A surface of β-strands and loops poses a mixed chemical problem: a binder must cover nonpolar side chains while finding partners for the charges and backbone groups among them. This site, on a DUF6287 domain-containing protein from Streptococcus, set methionine, leucine and tyrosine beside several glycines and charges of both signs. Nothing was measured in a laboratory; all structures and outcomes were computed.

Target sequence: MGKRCYVWSGALQAKSVYDYEQQSVNDIDLSAISKGNYESLVGTWRNGKGDTLVIQADGYVVSTVSGRIGEESLGGAFRYESDGIPYIGMSNGYTGGLIALLKIGFKTEDDNSDTSKPRIVPTQNGVYNLPSDVYYYHQ

Starting 88-residue minibinder: GERFDVYSLLRRDGTIVVIVELKNRDNPRDVIFEADVTLRNGETVQVIVTLNDGRRRPLRVHVDLNTGIITVFFDGRENDFLIEFRFQ

This is the structural model for those sequences.
């Protein structure tokens, strides 16, 4: 098992290594999120029920849950709960909840998600023993 | 203007964490206050918040899980917020 081996002539191999490194896995960046930088959350997240959250860099979110479309804002209330799980708030001004932010490899009690991937879970009841199909994965 | 954002989490021990933020609507990074209140269903809890201008004001929070409503009393006004159930 070795280091990445150059079989040089160089340029094509180096470019391939460069392309691979630029495509490194995007994980949730909790430090940036705690400061209001939501870049690691941007894009479409989908759960096993087909619900979606479409998140923009400014924290604007379009949700589609059970066929109902909502508009929400991320931000505020970033916190680690007493069990070490990080959350951020999501609200439309009439209702709000917390989104659990679960990095690659982070495991919760009775975790039924794919922990090899970042996943988020909007919740009002924590993330203990949830069905596998409620976890949202980045598309 | 000003905007409330209200977030909640029901803990396994039956307590409810309610987080109340009052923000400048035109500059939402300008948080006027944030308060973290823990209570049980049907309770009203009062805390004193310190606003970003140094003023101290009472904030009262009530939760009714039967109706799914969080009520926030602040600065002579009563504001109702729905508990978010649709994401689970």
């Amino acid at each position: 098992m070795g280091k990445r081996c150059y079989v040089w002539s160089g340029a094509l191999q180096a470019k391939s290594v460069y392309d691979y490194e630029q495509q490194s896995v995007n994980d949730i960046d909790l430090s940036a999120i705690s400061k209001g930088n939501y870049e690691s959350l941007v894009g479409t997240w989908r759960n096993g029920k087909g619900d979606t959250l479409v998140i923009q860099a400014d924290g604007y979110v379009v949700s589609t849950v059970s066929g109902r479309i909502g508009e929400e804002s991320l931000g505020g209330a970033f916190r680690y709960e007493s069990d070490g799980i990080p959350y951020i708030g999501m609200s439309n001004g009439y209702t709000g909840g917390l989104i659990a932010l679960l990095k690659i490899g982070f495991k919760t009690e009775d975790d039924n998600s794919d922990t090899s991937k970042p996943r988020i879970v909007p919740t009002q009841n924590g993330v203990y023993n949830l069905p596998s199909d409620v976890y949202y994965y980045h598309q | 203007g000003e905007r409330f954002d209200v977030y909640s989490l029901l803990r396994r021990d039956g307590t409810i964490v309610v987080i109340v933020e009052l923000k400048n609507r035109d500059n939402p990074r300008d948080v006027i206050f944030e308060a973290d209140v823990t209570l049980r269903n049907g309770e009203t809890v009062q805390v004193i918040v310190t606003l970003n201008d140094g003023r101290r004001r009472p904030l009262r929070v009530h939760v009714d899980l039967n109706t799914g409503i969080i009520t926030v009393f602040f600065d002579g006004r009563e504001n109702d917020f729905l508990i978010e159930f649709r994401f689970q």

Residues below belong to the binder unless assigned to the target. The binder's first strand crossed the site, with Tyr7 and Leu9 against target Leu98 and its neighbours, while the C-terminal loop reached target Met90 and Pro122. Each variant was compared with its parent, the best design up to that point.

Arg12 to Met, together with Val17 to Lys, was predicted to destabilize the complex. Methionine kept loop residue 12 against target Tyr128 but gave up its salt bridge to target Glu109. On strand 2, Lys17 reached target Glu81 but brought a positive charge near target Arg79, which valine had only grazed. Either electrostatic change could have been responsible.

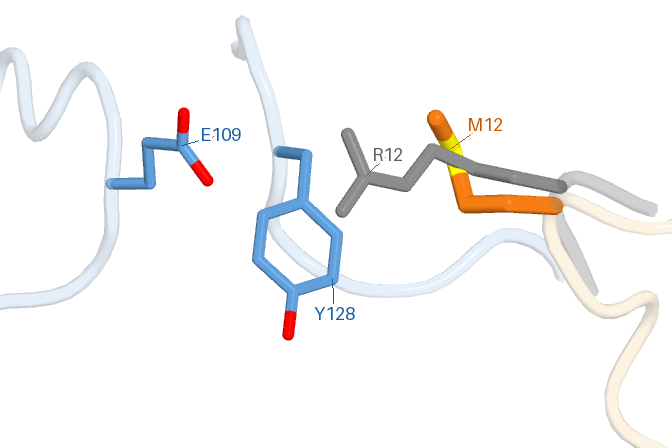
Arg12 to Met beside target Glu109 and Tyr128, with the old side chain gray, the new one orange and target residues blue. In every panel, a dashed line is a polar contact in that particular model; the discussion ignores those that don't recur across predictions.

With Arg3 to Gln and Ile83 to Gln, the modelled interface was about as good as before. Gln3, on strand 1, rested against target Gly93, and Gln83, in the C-terminal loop, hydrogen-bonded to target Gln124; both replaced glancing contacts. Tyr7 lost its bond to the target Gly75 backbone, perhaps offsetting these gains. The parent was kept.

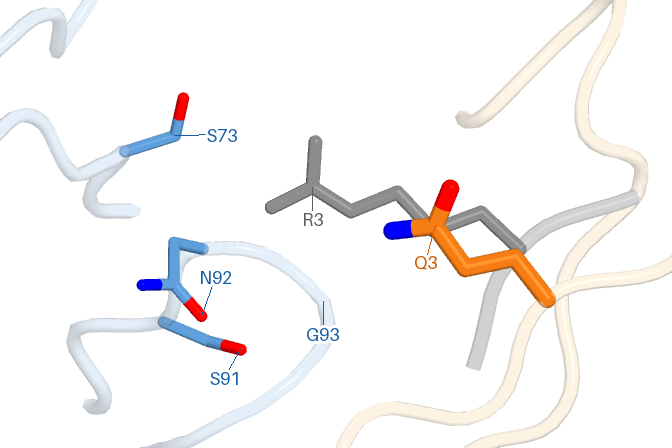
Arg3 to Gln near target Ser73, Ser91, Asn92 and Gly93.

Leu9 to Ala was predicted to destabilize the complex severely. Leucine had fitted among target Glu81, Tyr87, Leu98, Gln124 and Asn125, whereas alanine reached only Gln124. A methyl group evidently could not fill the space occupied by the larger, branched side chain.

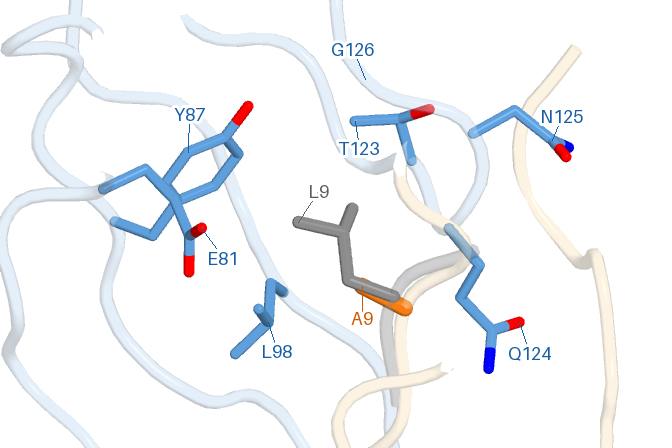
Leu9 to Ala among target Glu81, Tyr87, Leu98, Gln124 and Asn125.

When Val6 to Pro was combined with Arg86 to Leu, the modelled interface deteriorated sharply, and the binder could not be placed reliably. Val6 had brushed target Thr95 and Gly96, and Arg86 had formed a salt bridge with target Glu72. Proline lacks a backbone NH and could have distorted strand 1, but this variant could not separate the mutations.

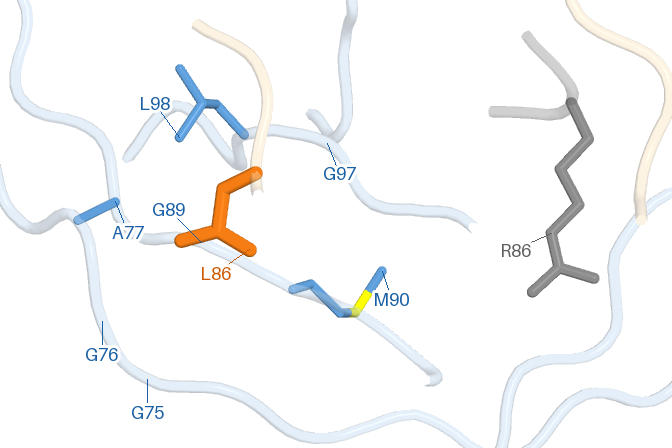
Arg86 to Leu, with the variant overlaid on the parent's pose and target Met90, Gly97 and Leu98 among the residues drawn.

Val6 to Ile with Asp36 to Met also brought a large predicted destabilization and left the binding geometry uncertain. Isoleucine normally suits a strand, whereas methionine could not reproduce the salt bridge from Asp36, on strand 3, to target Arg79. That loss was a plausible cause, although position 6 might have been intolerant of change.

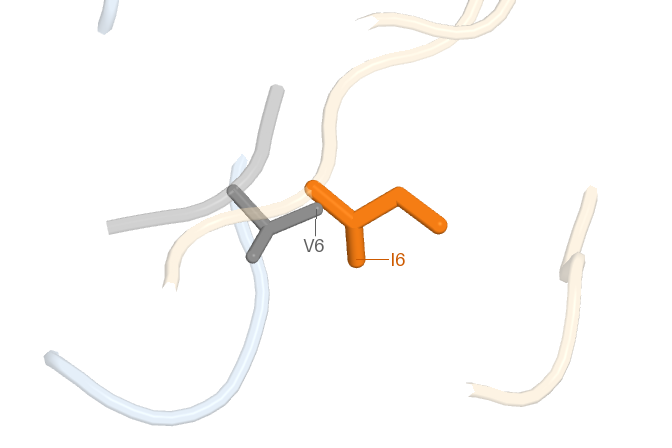
Val6 to Ile, with no target residue close enough to draw.

The modelled interface deteriorated with Arg12 to Met and Gln88 to Glu. Terminal residue 88 lost its faint contact with target Asn125, and Glu84 lost a hydrogen bond to target Thr95. Met12 again touched target Tyr128 without pairing with target Glu109. This second setback cast suspicion on removing the arginine, though that mutation was never tested alone.

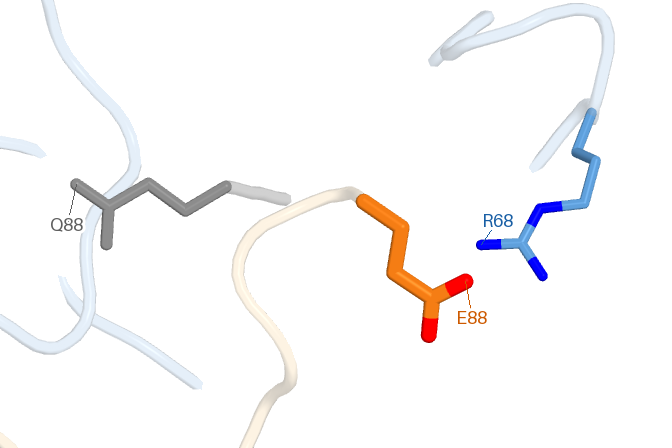
Gln88 to Glu near target Arg68, with the parent overlaid on the new pose.

Leu10 to Tyr was predicted to destabilize the complex greatly. The backbone hydrogen bond to target Gln124 survived, and the ring added contacts with that residue and target Asn125. However, Phe87 left target Met90 and Pro122, and Glu84 lost its bond to target Thr95. The bulkier residue on strand 1 may have displaced the C-terminal loop, at a cost that a new backbone bond from Val6 to target Gly96 did not repay.

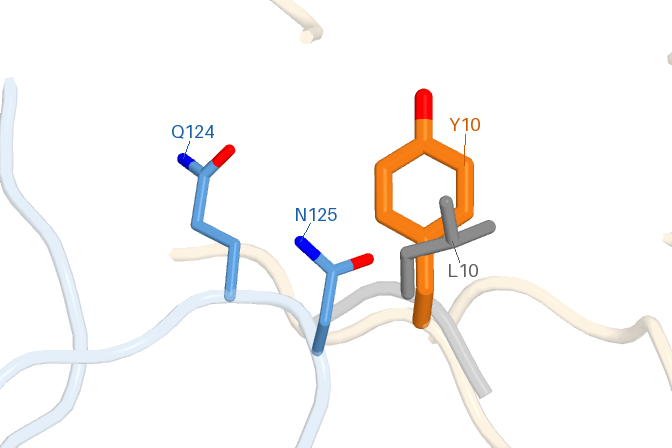
Leu10 to Tyr beside target Gln124 and Asn125.

Arg86 to Leu alone left the predicted stability essentially unchanged, and the parent was retained. The salt bridge to target Glu72 gave way to light contact with target Met90 and Pro122. That bridge therefore appeared dispensable, pointing to Val6 to Pro as the likelier culprit in the earlier pair.

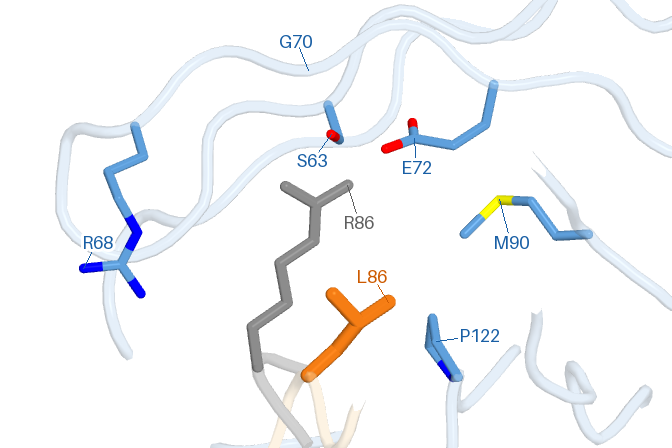
Arg86 to Leu near target Glu72, Met90 and Pro122.

Combining Leu9 to Ala with Phe85 to Tyr made the modelled interface deteriorate drastically, leaving no dependable placement. Phe85, in the C-terminal loop, had only skimmed target Gln124. Shortening Leu9 had already been very costly by itself, so little could be learned about the added hydroxyl.

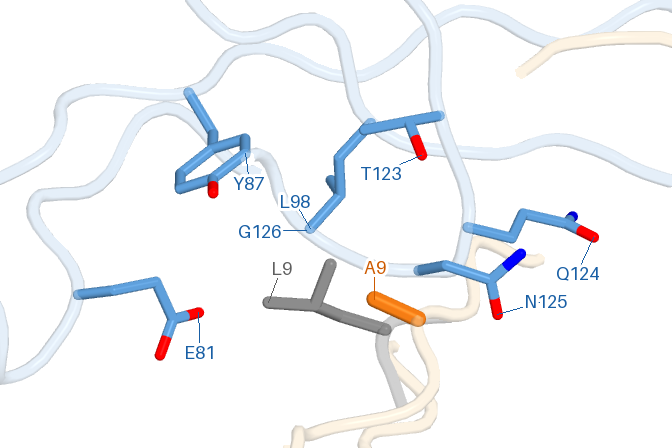
Leu9 to Ala near target Tyr87, Leu98 and Gln124.

Val37 to Ile with Arg86 to Leu was predicted to stabilize the complex, and this variant became the parent. Leu86 gave up the salt bridge but now sat firmly against target Met90 and Pro122, a suitably nonpolar patch. Phe85 gained contact with target Met90 and Gly96, and the Ile83 backbone bonded to target Gln124, although Glu84 lost its bond to target Thr95. Residue 37, on strand 3, made no lasting target contact in either form. Since Leu86 alone had been neutral, Ile37 presumably helped indirectly, perhaps by adjusting the binder's internal packing.

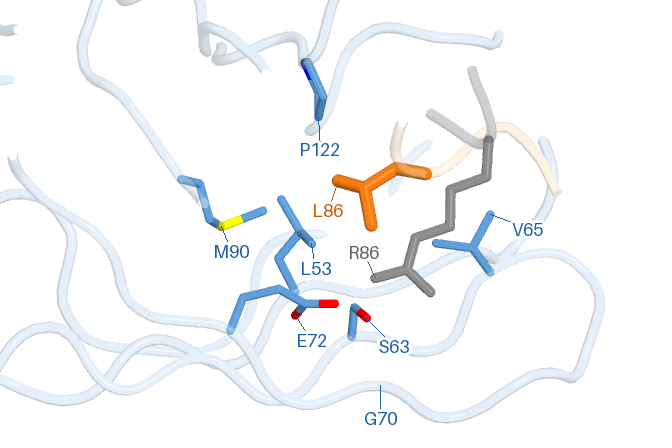
Arg86 to Leu among target Val65, Glu72, Met90 and Pro122.

Tyr7 to Glu produced a large predicted destabilization, with no trustworthy arrangement of the two proteins. Tyrosine had covered target Ala77, Gly89, Met90, Ser91, Gly97 and Leu98 while hydrogen-bonding to the target Gly75 backbone. Glycines leave room for a flat ring to lie against the main chain. Glutamate probably both surrendered that coverage and put a charge on a largely nonpolar surface.

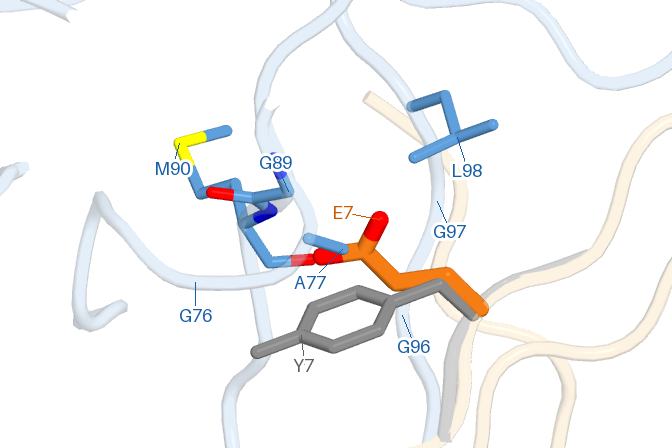
Tyr7 to Glu, with the variant overlaid on the parent's pose near target Ala77, Gly89, Met90 and Leu98.

With Gly1 to Arg and Leu86 to Asn, the modelled interface deteriorated. Residue 1 stayed clear of the target. Asn86 abandoned target Met90 and Pro122, merely grazing target Val65, and Phe85 also left that methionine. The short amide, offering neither leucine's nonpolar surface nor arginine's salt bridge, was the likelier cause.

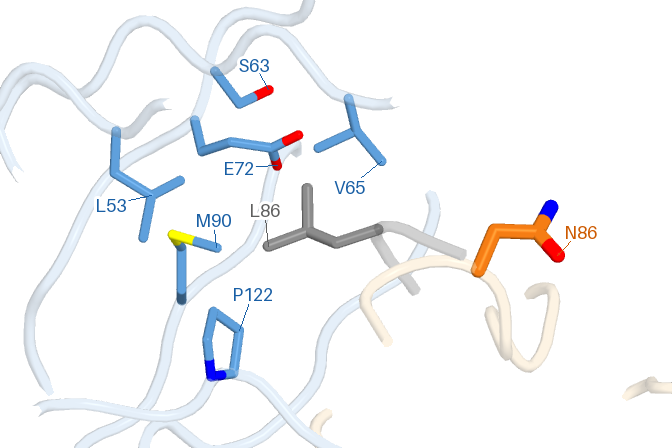
Leu86 to Asn near target Val65, Met90 and Pro122.

Arg3 to Leu was predicted to destabilize the complex. Arginine had lightly touched target Ser73, Ser91, Asn92 and Gly93; leucine made no persistent contact, and Phe85 withdrew from target Met90, Gly96 and Gly97. Since glutamine had been tolerated in an earlier pair, this polar edge may have preferred a hydrogen-bonding side chain, charged or not.

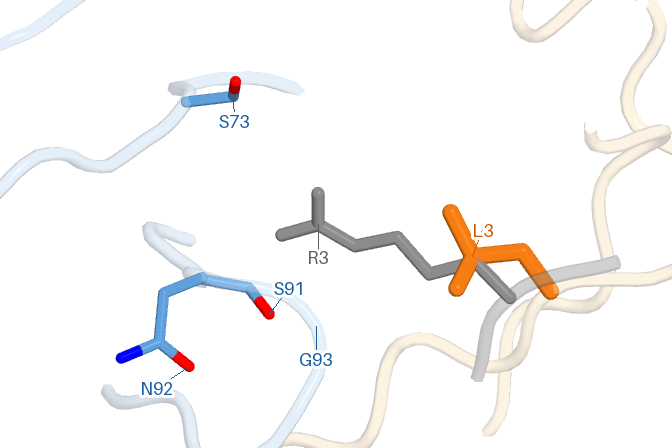
Arg3 to Leu near target Ser73, Ser91, Asn92 and Gly93.

The modelled interface improved with Ile83 to Arg, which was carried forward. Arginine preserved the backbone bond to target Gln124, lay against that residue, and added hydrogen bonds to its backbone and to target Asn125. Leu82 also settled against target Tyr94. The guanidinium group, unlike isoleucine, could donate hydrogen bonds, and its reach may have offered more than the glutamine tried earlier.

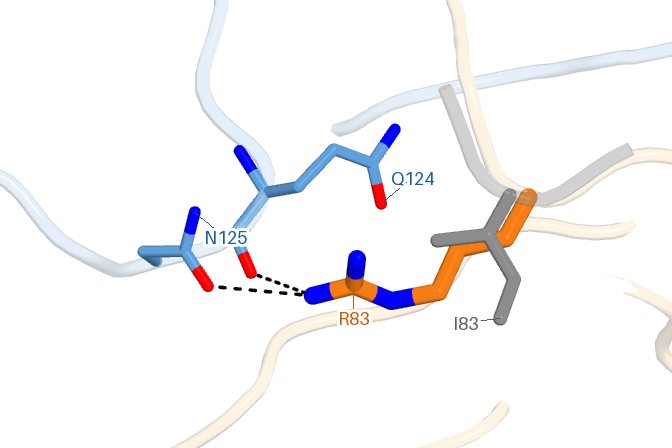
Ile83 to Arg beside target Gln124 and Asn125.

Leu86 to Trp was predicted to destabilize the complex. The indole kept target Met90 but exchanged target Val65 and Pro122 for target Gly96 and Gly97. Phe85 lost its contacts with target Met90 and Gly97, and the Glu84 backbone lost its bond to target Thr95. Tryptophan seemed too bulky for leucine's place and apparently intruded on its neighbour's.

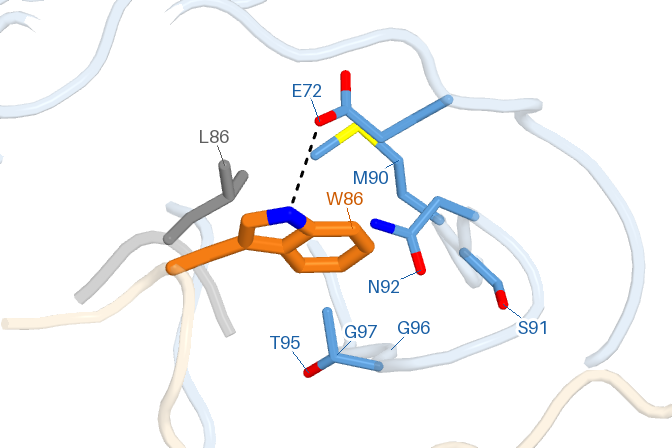
Leu86 to Trp near target Met90, Gly96 and Gly97.

Glu21 to Gln made little difference to the modelled interface and was not adopted. On strand 2, glutamate had touched target Gly76 and bonded to the target Ala77 backbone. Glutamine bonded instead to the target Gly75 backbone, as did Lys23, while Tyr7 lost its bond there. The exchange looked even, suggesting that the charge was unnecessary.

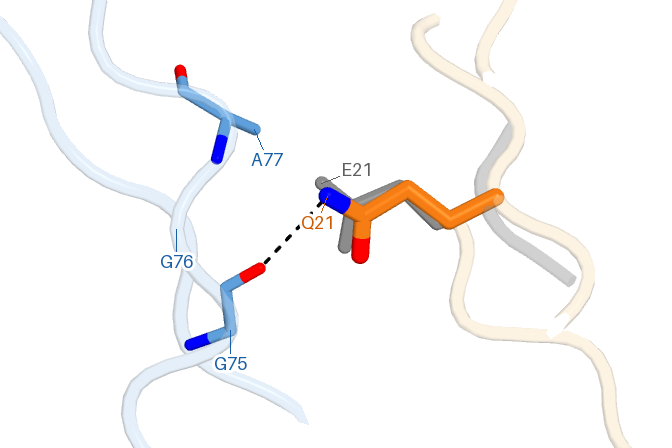
Glu21 to Gln beside target Gly75, Gly76 and Ala77.

Glu2 to Tyr with Phe4 to Tyr had no appreciable predicted effect, so the parent stood. At the start of strand 1, residue 2 remained away from the target and residue 4 still only skimmed target Gly93. Neither tyrosine found a new partner there.

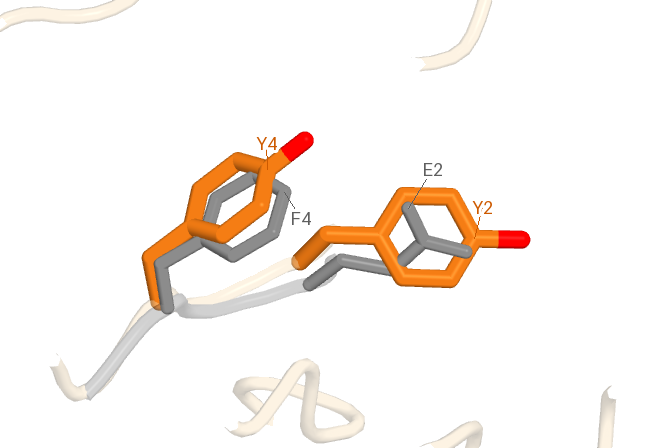
Glu2 to Tyr and Phe4 to Tyr, with no target residue near enough to draw.

The modelled interface deteriorated steeply with Arg3 to Tyr and Arg12 to Asn. In this parent Arg3 hydrogen-bonded to the target Ser91 backbone, a contact that tyrosine did not replace. Asn12 stayed against target Tyr128 but lost the salt bridge to target Glu109, and Leu82 lost its backbone bond to target Tyr94. Both mutations removed a long, positive hydrogen-bond donor, and their shares of the damage were unresolved.

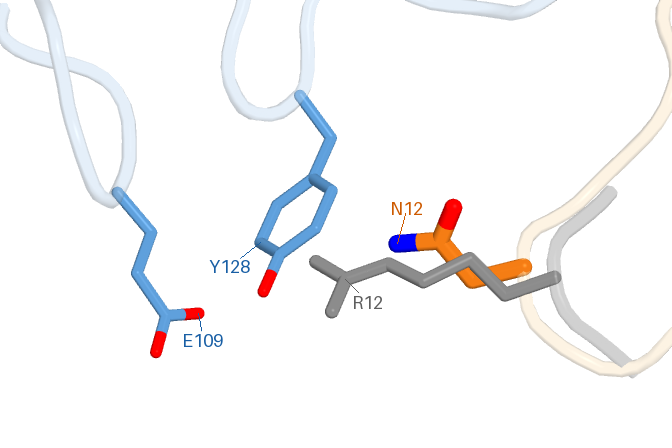
Arg12 to Asn beside target Glu109 and Tyr128.

Val17 to Ile with Phe81 to Met was predicted to destabilize the complex. Ile17 still grazed target Glu81, though no longer target Arg79, and Met81, on strand 7, touched target Tyr94 as phenylalanine had. Elsewhere, Ile19 lost target Leu98 and Leu86 lost target Pro122, while Phe87 gained target Met90. The contacts did not reveal which mutation was responsible.

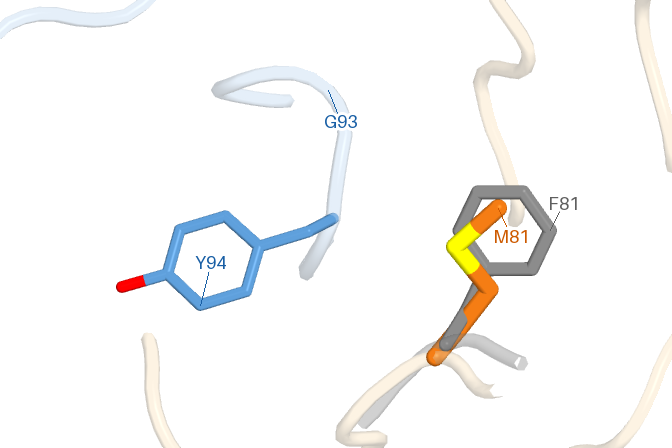
Phe81 to Met near target Gly93 and Tyr94.

The best design overall carried Val37 to Ile, Ile83 to Arg and Arg86 to Leu. Its interface was modelled with confidence, and it was predicted to form a more stable complex than the starting design.

Final sequence: GERFDVYSLLRRDGTIVVIVELKNRDNPRDVIFEADITLRNGETVQVIVTLNDGRRRPLRVHVDLNTGIITVFFDGRENDFLREFLFQ

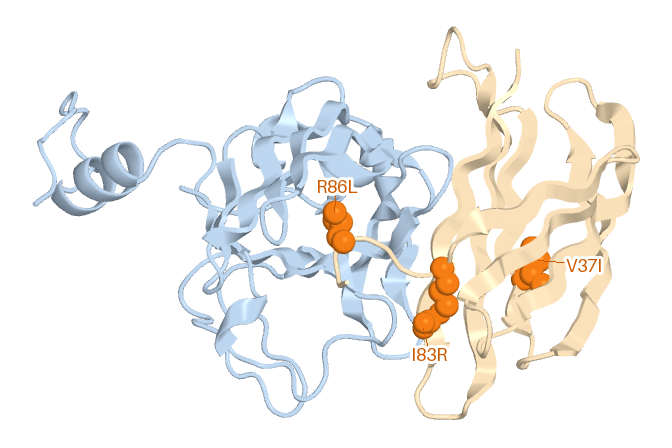
The final complex, with the target pale blue, the binder pale orange and side chains that differ from the start as orange spheres.

The predictions favored a binder anchored through its first strand, with tyrosine at position 7 over the target's glycine-rich surface and leucine at position 9 against target Tyr87 and Leu98. In the C-terminal loop they favored arginine at 83, bonding to target Gln124 and Asn125, and a medium-sized nonpolar residue at 86 against target Val65, Met90 and Pro122, accompanied by Ile37 and with room left for Phe85. Around the edge, they supported a long polar residue at 3 and, less certainly because these were only changed in pairs, Arg12 opposite target Glu109 and Asp36 opposite target Arg79.

The changes to avoid were charge at 7, truncation at 9, leucine at 3, bulky rings at 10 or 86, and probably proline at 6 or asparagine at 86. An added contact was not enough for a predicted gain when neighbouring residues lost their own hold on the target.